Side-chain swaps in a nanobody against ClpS

The target was the ATP-dependent Clp protease adapter protein ClpS from the Rhizobium/Agrobacterium group.

Target sequence: MADDTVIDPKTKSKPKLERPKLYKVILLNDDYTPREFVIMVLKAVFRMSEETGLRVMMTAHRLGSCVVVVCARDIAETKAKEATDLGKEAGFPLMFTTEPEE

Starting nanobody, numbered sequentially along the chain: QVQLQESGGGLVQAGGSLRLSCAASGSEDDFAFNGWYRQAPGKEREFVAAIFRKGLIFYADSVKGRFTISRDNAKNTVYLQMNSLKPEDTAVYYCAVLLKENPRKFYWGQGTQVTVSS

Co-folded model of the target and the binder:
């Protein structure tokens, strides 16, 4: 028995695939946050090794910013806010932002 | 888990000195970060000084040269020596820590009042 196959010609002509949009988490350089604190946050929130955290921090210092991770929007926004809030609570202008990966 | 208790606050005349202590107790005694903060009436809490596990010390500009942070690991206690006190230093002073293991949450003391009269 054929089921209810209401066929819209548009849906039969081409399947629509939409990949999840990914977001970058970006560390911004600043001149006040101590290097040890930046590395601590990168290790705690983003699970980096100390070596990787140092490289990310130095890249942000050299270039003004550094991409930390690319992930789903909810995760990126949550981690960026958590890391930024640690800086705020410690009294530093530490900033992580998010933007779409295009 | 960790509990923090500040002590050493009080009333002092401008130009005077006080030494604050922050004693840590509980199952955790290894910290990535020890900090002092203060909150004056009607103002937001602000950073004063910090000492990191590896020994880096950092001060707010308003207290540089007047305040000294130090740590006695044997007593699990952090100190804030406050010299040349000014009326604008009047506040409740709080200590705070981040644990070495999983440093994602600040633990706070109850605060100690410092009042500097002119």
């Amino acid at each position: 028995m054929a089921d209810d196959t209401v066929i819209d010609p548009k849906t039969k002509s081409k399947p629509k695939l939409e990949r999840p949009k990914l977001y970058k988490v970006i560390l911004l350089n600043d001149d006040y946050t101590p290097r040890e604190f930046v590395i601590m946050v990168l290790k705690a929130v983003f699970r980096m090794s100390e070596e990787t955290g140092l490289r990310v921090m130095m890249t942000a210092h050299r270039l003004g910013s550094c991409v930390v991770v690319v992930c789903a929007r909810d995760i990126a926004e949550t981690k960026a806010k958590e890391a930024t809030d640690l800086g705020k609570e410690a009294g530093f202008p530490l900033m992580f932002t998010t933007e779409p990966e295009e | 888990q960790v509990q923090l208790q500040e002590s050493g606050g009080g009333l002092v005349q401008a130009g005077g000195s006080l030494r604050l202590s922050c004693a840590a107790s509980g199952s955790e005694d290894d910290f990535a970060f020890n900090g002092w903060y203060r909150q004056a009436p009607g103002k937001e809490r602000e950073f004063v000084a910090a000492i990191f596990r590896k020994g880096l010390i950092f001060y707010a500009d308003s207290v540089k040269g007047r305040f000294t942070i130090s740590r006695d690991n044997a007593k699990n206690t952090v100190y804030l020596q406050m010299n040349s006190l000014k009326p604008e230093d009047t506040a409740v002073y709080y200590c705070a820590v981040l644990l070495k293991e999983n440093p994602r949450k600040f633990y706070w003391g109850q605060g100690t009042q410092v009042t500097v009269s002119s």

All structures and binding effects here were computed, and it would take experiments to confirm them.

Trial 1 made the swap R104S in the binder's CDR3, which was predicted to be harmful. R104 had rested against target A44 and formed a salt bridge with E82, despite lying near the positive charges of R47 and K79. Serine is short and neutral, so it probably gave up more in attraction than it saved in repulsion. The variant had no reliable modelled pose, and the starting sequence remained the working design.

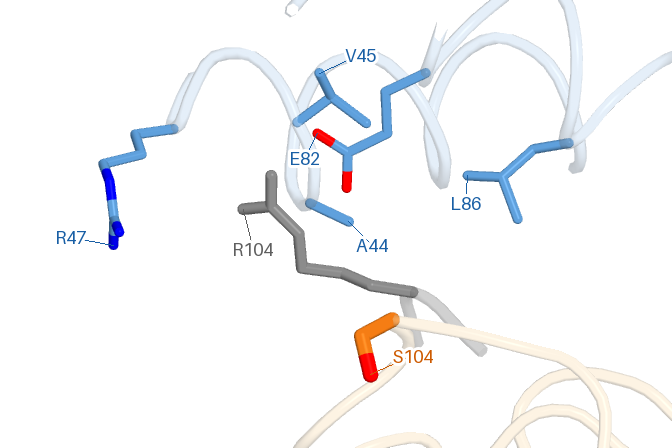
R104S laid onto the earlier pose near target A44, R47 and E82, with the old side chain gray, the new one orange and target residues blue. In every panel, a dashed line is a polar contact in that particular model; the text counts only contacts that most of the models share.

Trial 2 tried R104H, and it scored below the working design. Histidine is larger than serine, but it is mostly uncharged at neutral pH and lacks arginine's reach, making it an unlikely partner for target E82. Its placement was uncertain, and R104 stayed.

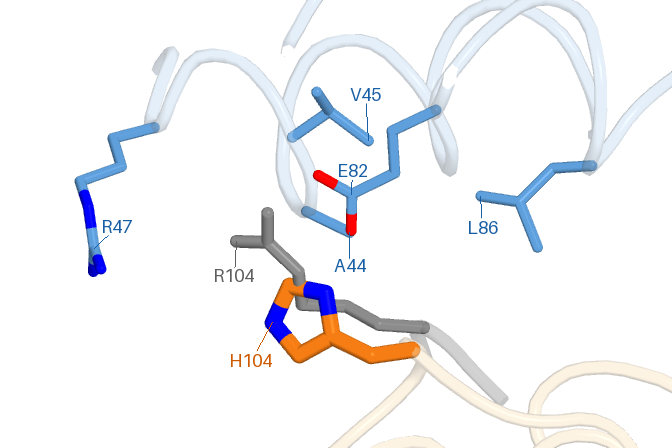
R104H overlaid on the earlier pose, with target A44, R47 and E82.

R104Y, in trial 3, was expected to hurt binding and was set aside. Tyrosine offers a broad ring and a hydroxyl but no charge, and it yielded no dependable pose. The three replacements together suggested that neither size nor polarity could stand in for a long, positive side chain facing target E82.

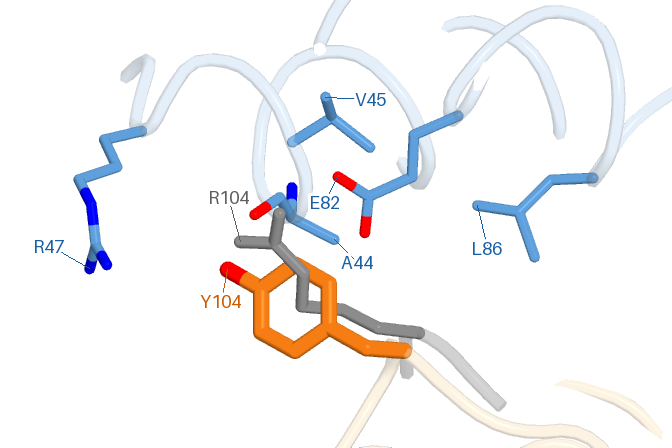
R104Y superimposed on the earlier pose beside target A44, R47 and E82.

Trial 4 combined P103F/F106R in CDR3, and the pair scored below the working design. Binder P103 had touched target M40 and A44, while F106 lay against L86, E89 and A90. The swaps replaced a compact, rigid residue with a bulky one and put a charge on a largely nonpolar patch. Either could have been responsible, and no trustworthy pose was available to separate them. Both were dropped.

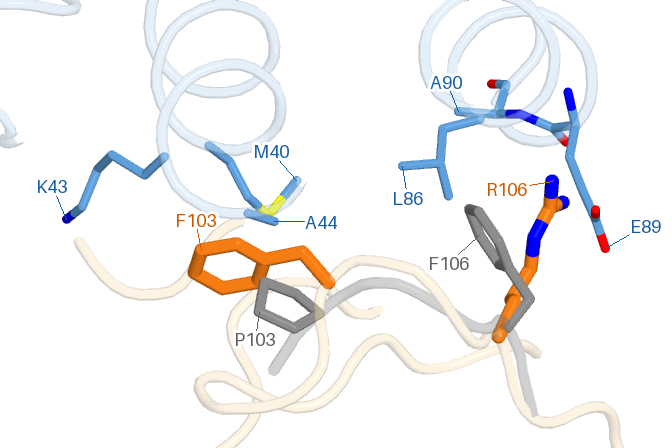
P103F/F106R laid onto the earlier pose, with target M40, A44, L86, E89 and A90.

In trial 5, F52H/F106Y was predicted to be harmful. F52, in the binder's CDR2, had covered target P34, E36 and F37. Both swaps preserved an aromatic ring while adding polarity, which may have been costly where the rings pressed against the target. The complex could not be modelled with confidence, and neither swap was kept.

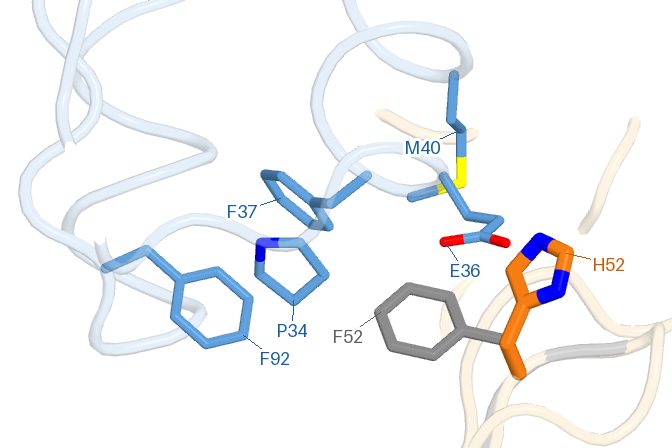
F52H overlaid on the earlier pose near target P34, E36 and F37.

Trial 6 took F52H by itself, which also scored below the working design. This swap was therefore enough to do harm, leaving the effect of F106Y unresolved. The pose was again uncertain, but a smaller, polar ring plausibly suited the hydrocarbon faces of target P34 and F37 less well than phenylalanine. F52 was retained.

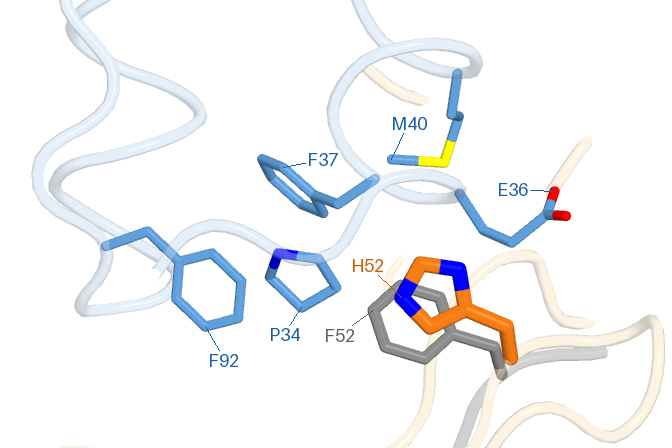
F52H with target P34, E36, F37 and M40.

Trial 7 introduced K54H in CDR2, a swap predicted to be helpful. K54 had formed a salt bridge with target E50, whereas H54 made no lasting contact with the target, so the contacts did not explain the gain. Salt bridges exposed to water often contribute little, and this one appeared dispensable. K54H entered the working design.

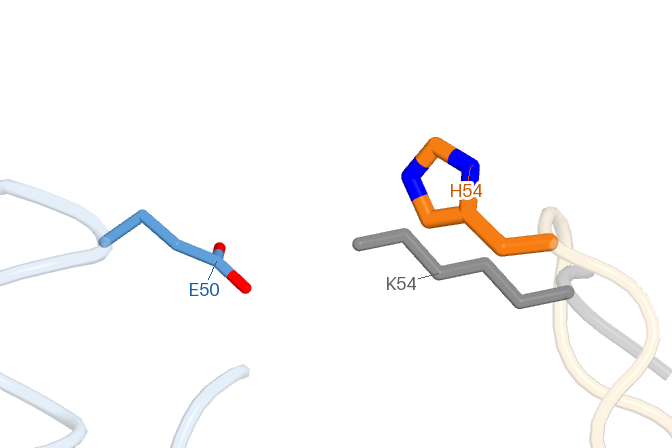
K54H and target E50.

F106W was tested in trial 8 and was expected to hurt. Binder F106 had fitted against L86, E89 and A90 on a target helix. Tryptophan is also aromatic, but its double ring may have been too large for that space. No convincing pose emerged, and the swap was discarded.

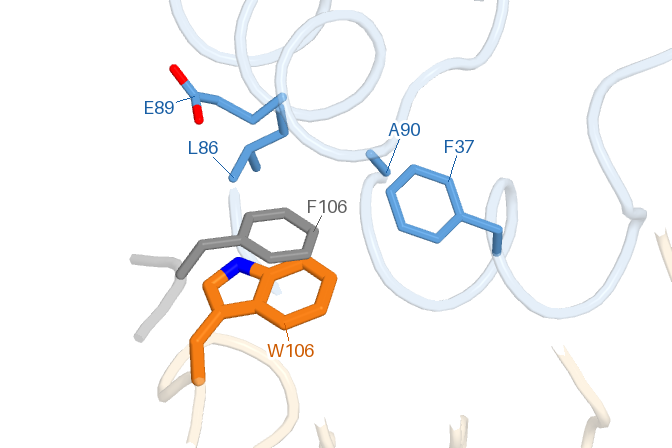
F106W beside target L86, E89 and A90.

Trial 9, F106L, scored far below the working design and was rejected. Leucine kept the position nonpolar but exchanged a flat ring for a smaller, branched group. Its contacts could not be established. Taken with tryptophan, the result suggested that the patch around target L86 and A90 favored phenylalanine's particular size and shape.

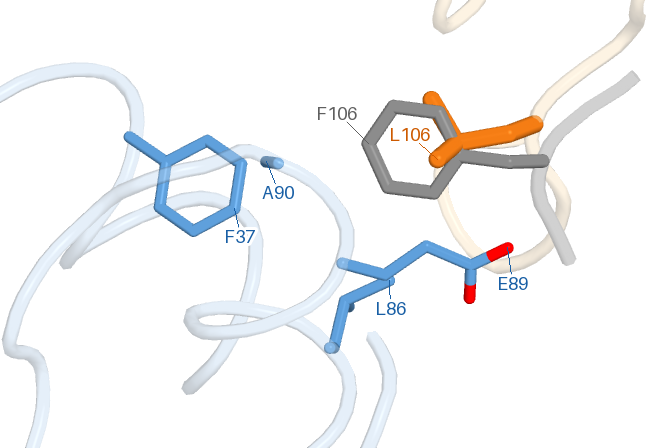
F106L with target L86, E89 and A90.

Trial 10 made the swap F52L, predicted to be very harmful. The model could not settle on a placement, but leucine would be less able to span target P34, E36 and F37. Since histidine had also fared poorly, position 52 seemed to need a ring that was both broad and nonpolar. F52 stayed.

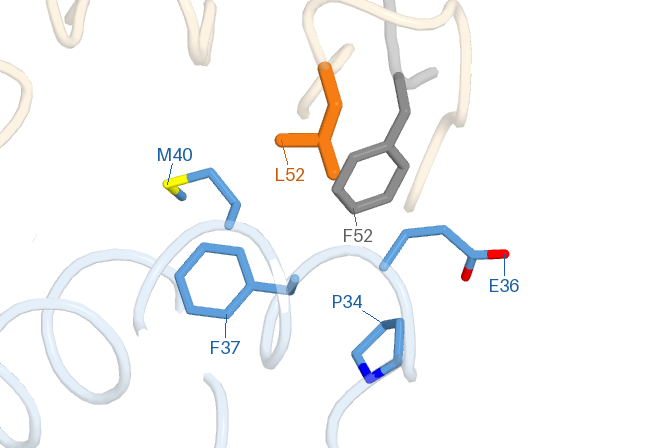
F52L near target P34, E36 and F37.

In trial 11, P103V/R104S was expected to hurt considerably. The pair removed both the proline lying against target M40 and A44 and the arginine paired with E82, and left no credible pose. R104S had already been unfavorable alone in the starting design, so valine's share of the loss could not be judged. Neither was carried forward.

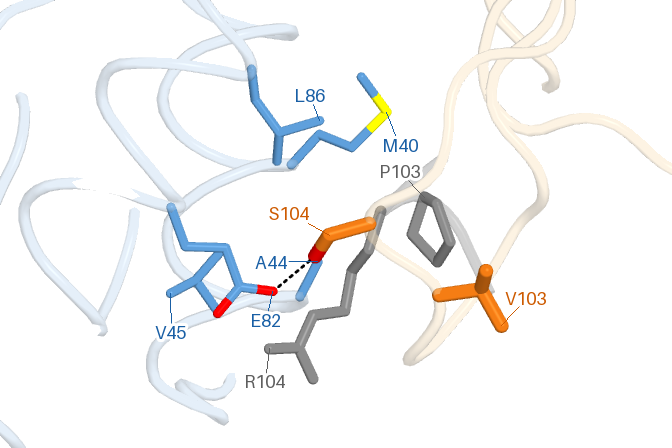
P103V/R104S with target M40, A44 and E82.

For trial 12 the swap was F106H, and it scored below the working design. Histidine retained a flat ring, but a smaller and more polar one, probably a poorer match for target L86 and A90. The pose was unreliable. F106 was kept, having now outscored larger, branched and polar replacements.

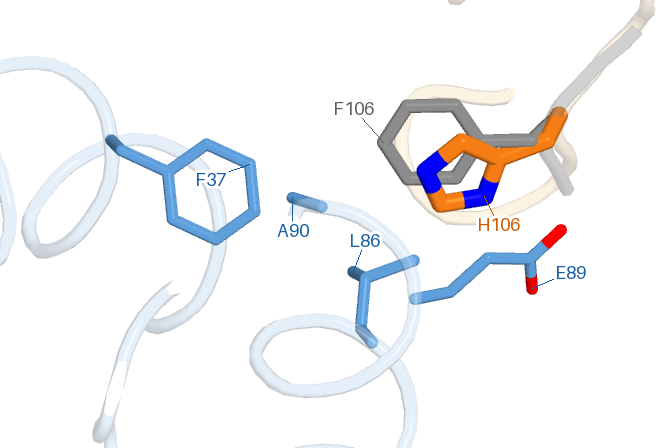
F106H laid onto the earlier pose beside target L86, E89 and A90.

Trial 13 returned to R104H, this time with H54 in the binder, and it was predicted to be strongly harmful. R104 still touched target A44 and paired with E82 in the working design, and the variant could not be placed with any certainty. Loss of that salt bridge was again the likeliest cause, and the arginine remained.

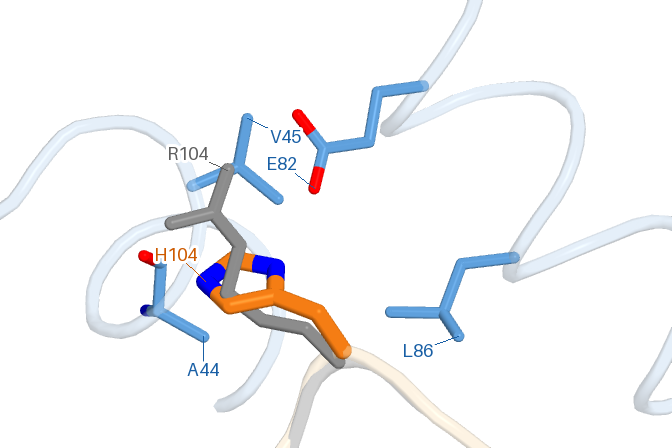
R104H superimposed on the earlier pose, with target A44, E82 and L86.

Trial 14 moved to CDR1 with A32L, which was expected to help. In the working design, A32 only grazed target M40, while the longer L32 sat firmly against it. Methionine's flexible, nonpolar side chain is a natural partner for leucine, and the fuller contact probably accounted for the gain. Binder P103 lost its own contact with M40, though it still touched A44. A32L joined the working design.

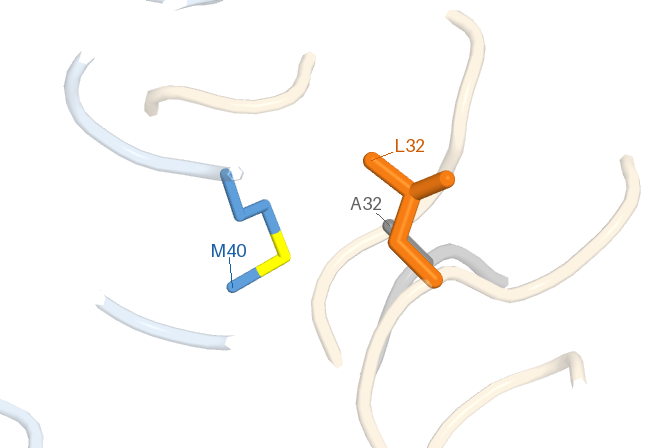
A32L and target M40.

P103L, in trial 15, scored far below the working design. Although P103 now touched only target A44, replacing it left the binding arrangement unresolved. Proline restricts the backbone, so it may have held CDR3 in a shape that presented R104 and F106 to the target. Leucine's bulk might also have fitted poorly. The proline was retained.

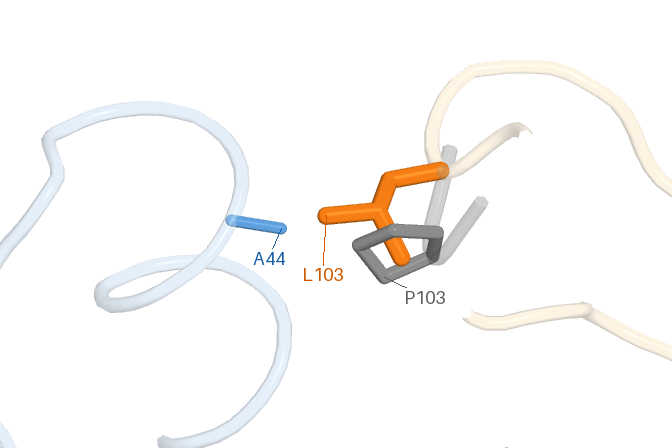
P103L beside target A44.

Trial 16 paired N34T in CDR1 with L56S in CDR2, and the combination was predicted to be helpful. Binder position 34 had no steady contact with the target as either asparagine or threonine. L56 had leaned on target E36, and S56 preserved that contact while adding a hydrogen bond. A hydroxyl suits a carboxylate better than a hydrocarbon does, which offered a plausible explanation, but neither swap was tested alone and the credit belonged to the pair. Both entered the working design.

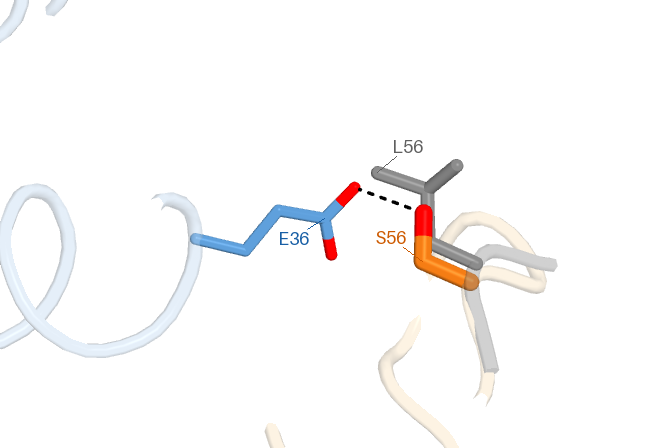
L56S with target E36.

Trial 17 tried I57L/P103L, which was expected to hurt badly. I57, in the binder's CDR2, had made no consistent target contact, while P103 rested on target A44. The variant gave no dependable pose. The earlier result for P103L made it the likelier cause, but the effect of I57L was unknown. Both were left out.

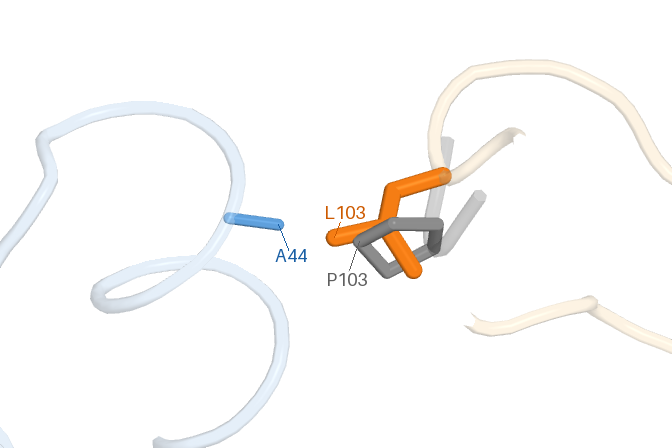
P103L near target A44.

Trial 18 applied P103L alone to the same working design, and it too scored far below. The large loss therefore did not require I57L. With the pose still uncertain, the simplest reading was that a small, rigid residue suited this part of CDR3 next to target A44. P103 stayed.

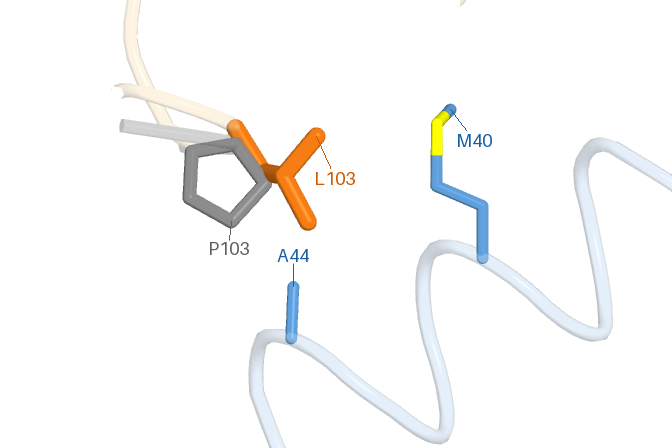
P103L with target M40 and A44.

Trial 19 made the swap F58L in CDR2, predicted to be very harmful. Binder F58 had reached across target Y32, P34 and F92, whereas L58 touched only P34. Both aromatic partners were lost, suggesting that the width of the phenyl ring was needed to bridge these target loops. The swap was not kept.

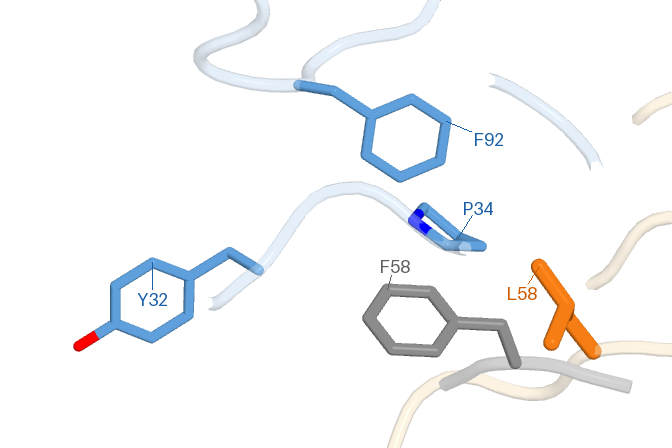
F58L with target Y32, P34 and F92.

The best design overall came from trial 16 and carried A32L/N34T/K54H/L56S. It scored far above the starting nanobody, and its predicted interface was of moderate confidence.

Final sequence: QVQLQESGGGLVQAGGSLRLSCAASGSEDDFLFTGWYRQAPGKEREFVAAIFRHGSIFYADSVKGRFTISRDNAKNTVYLQMNSLKPEDTAVYYCAVLLKENPRKFYWGQGTQVTVSS

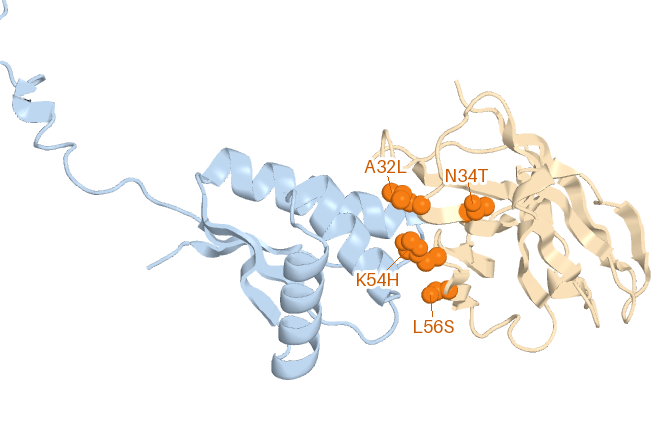
The final complex, with the target pale blue, the binder pale orange and side chains that differ from the start as orange spheres.

The predictions favor a binder that covers the nonpolar surface around target P34, F37, M40 and F92 with well-fitted side chains. That means phenylalanine at binder position 52 for P34 and F37, phenylalanine at 58 for Y32, P34 and F92, and leucine rather than alanine at 32 for M40. Binder F33, F47 and L98 also covered this surface, while framework Y37 and W108 hydrogen-bonded to the target's A90 backbone and E89, respectively. None of those five was varied.

In CDR3, the predictions favor a compact proline at 103 beside target A44, a long, positive arginine at 104 to pair with E82, and phenylalanine at 106 against L86, E89 and A90. Serine at 56 supplies a hydrogen bond to target E36 and was favored together with T34, while histidine at 54 was preferred to a lysine paired with E50. The swaps to avoid, by these predictions, are leucine for any of the three tested phenylalanines, histidine at 52 or 106, tryptophan at 106, leucine at 103 and a neutral residue at 104.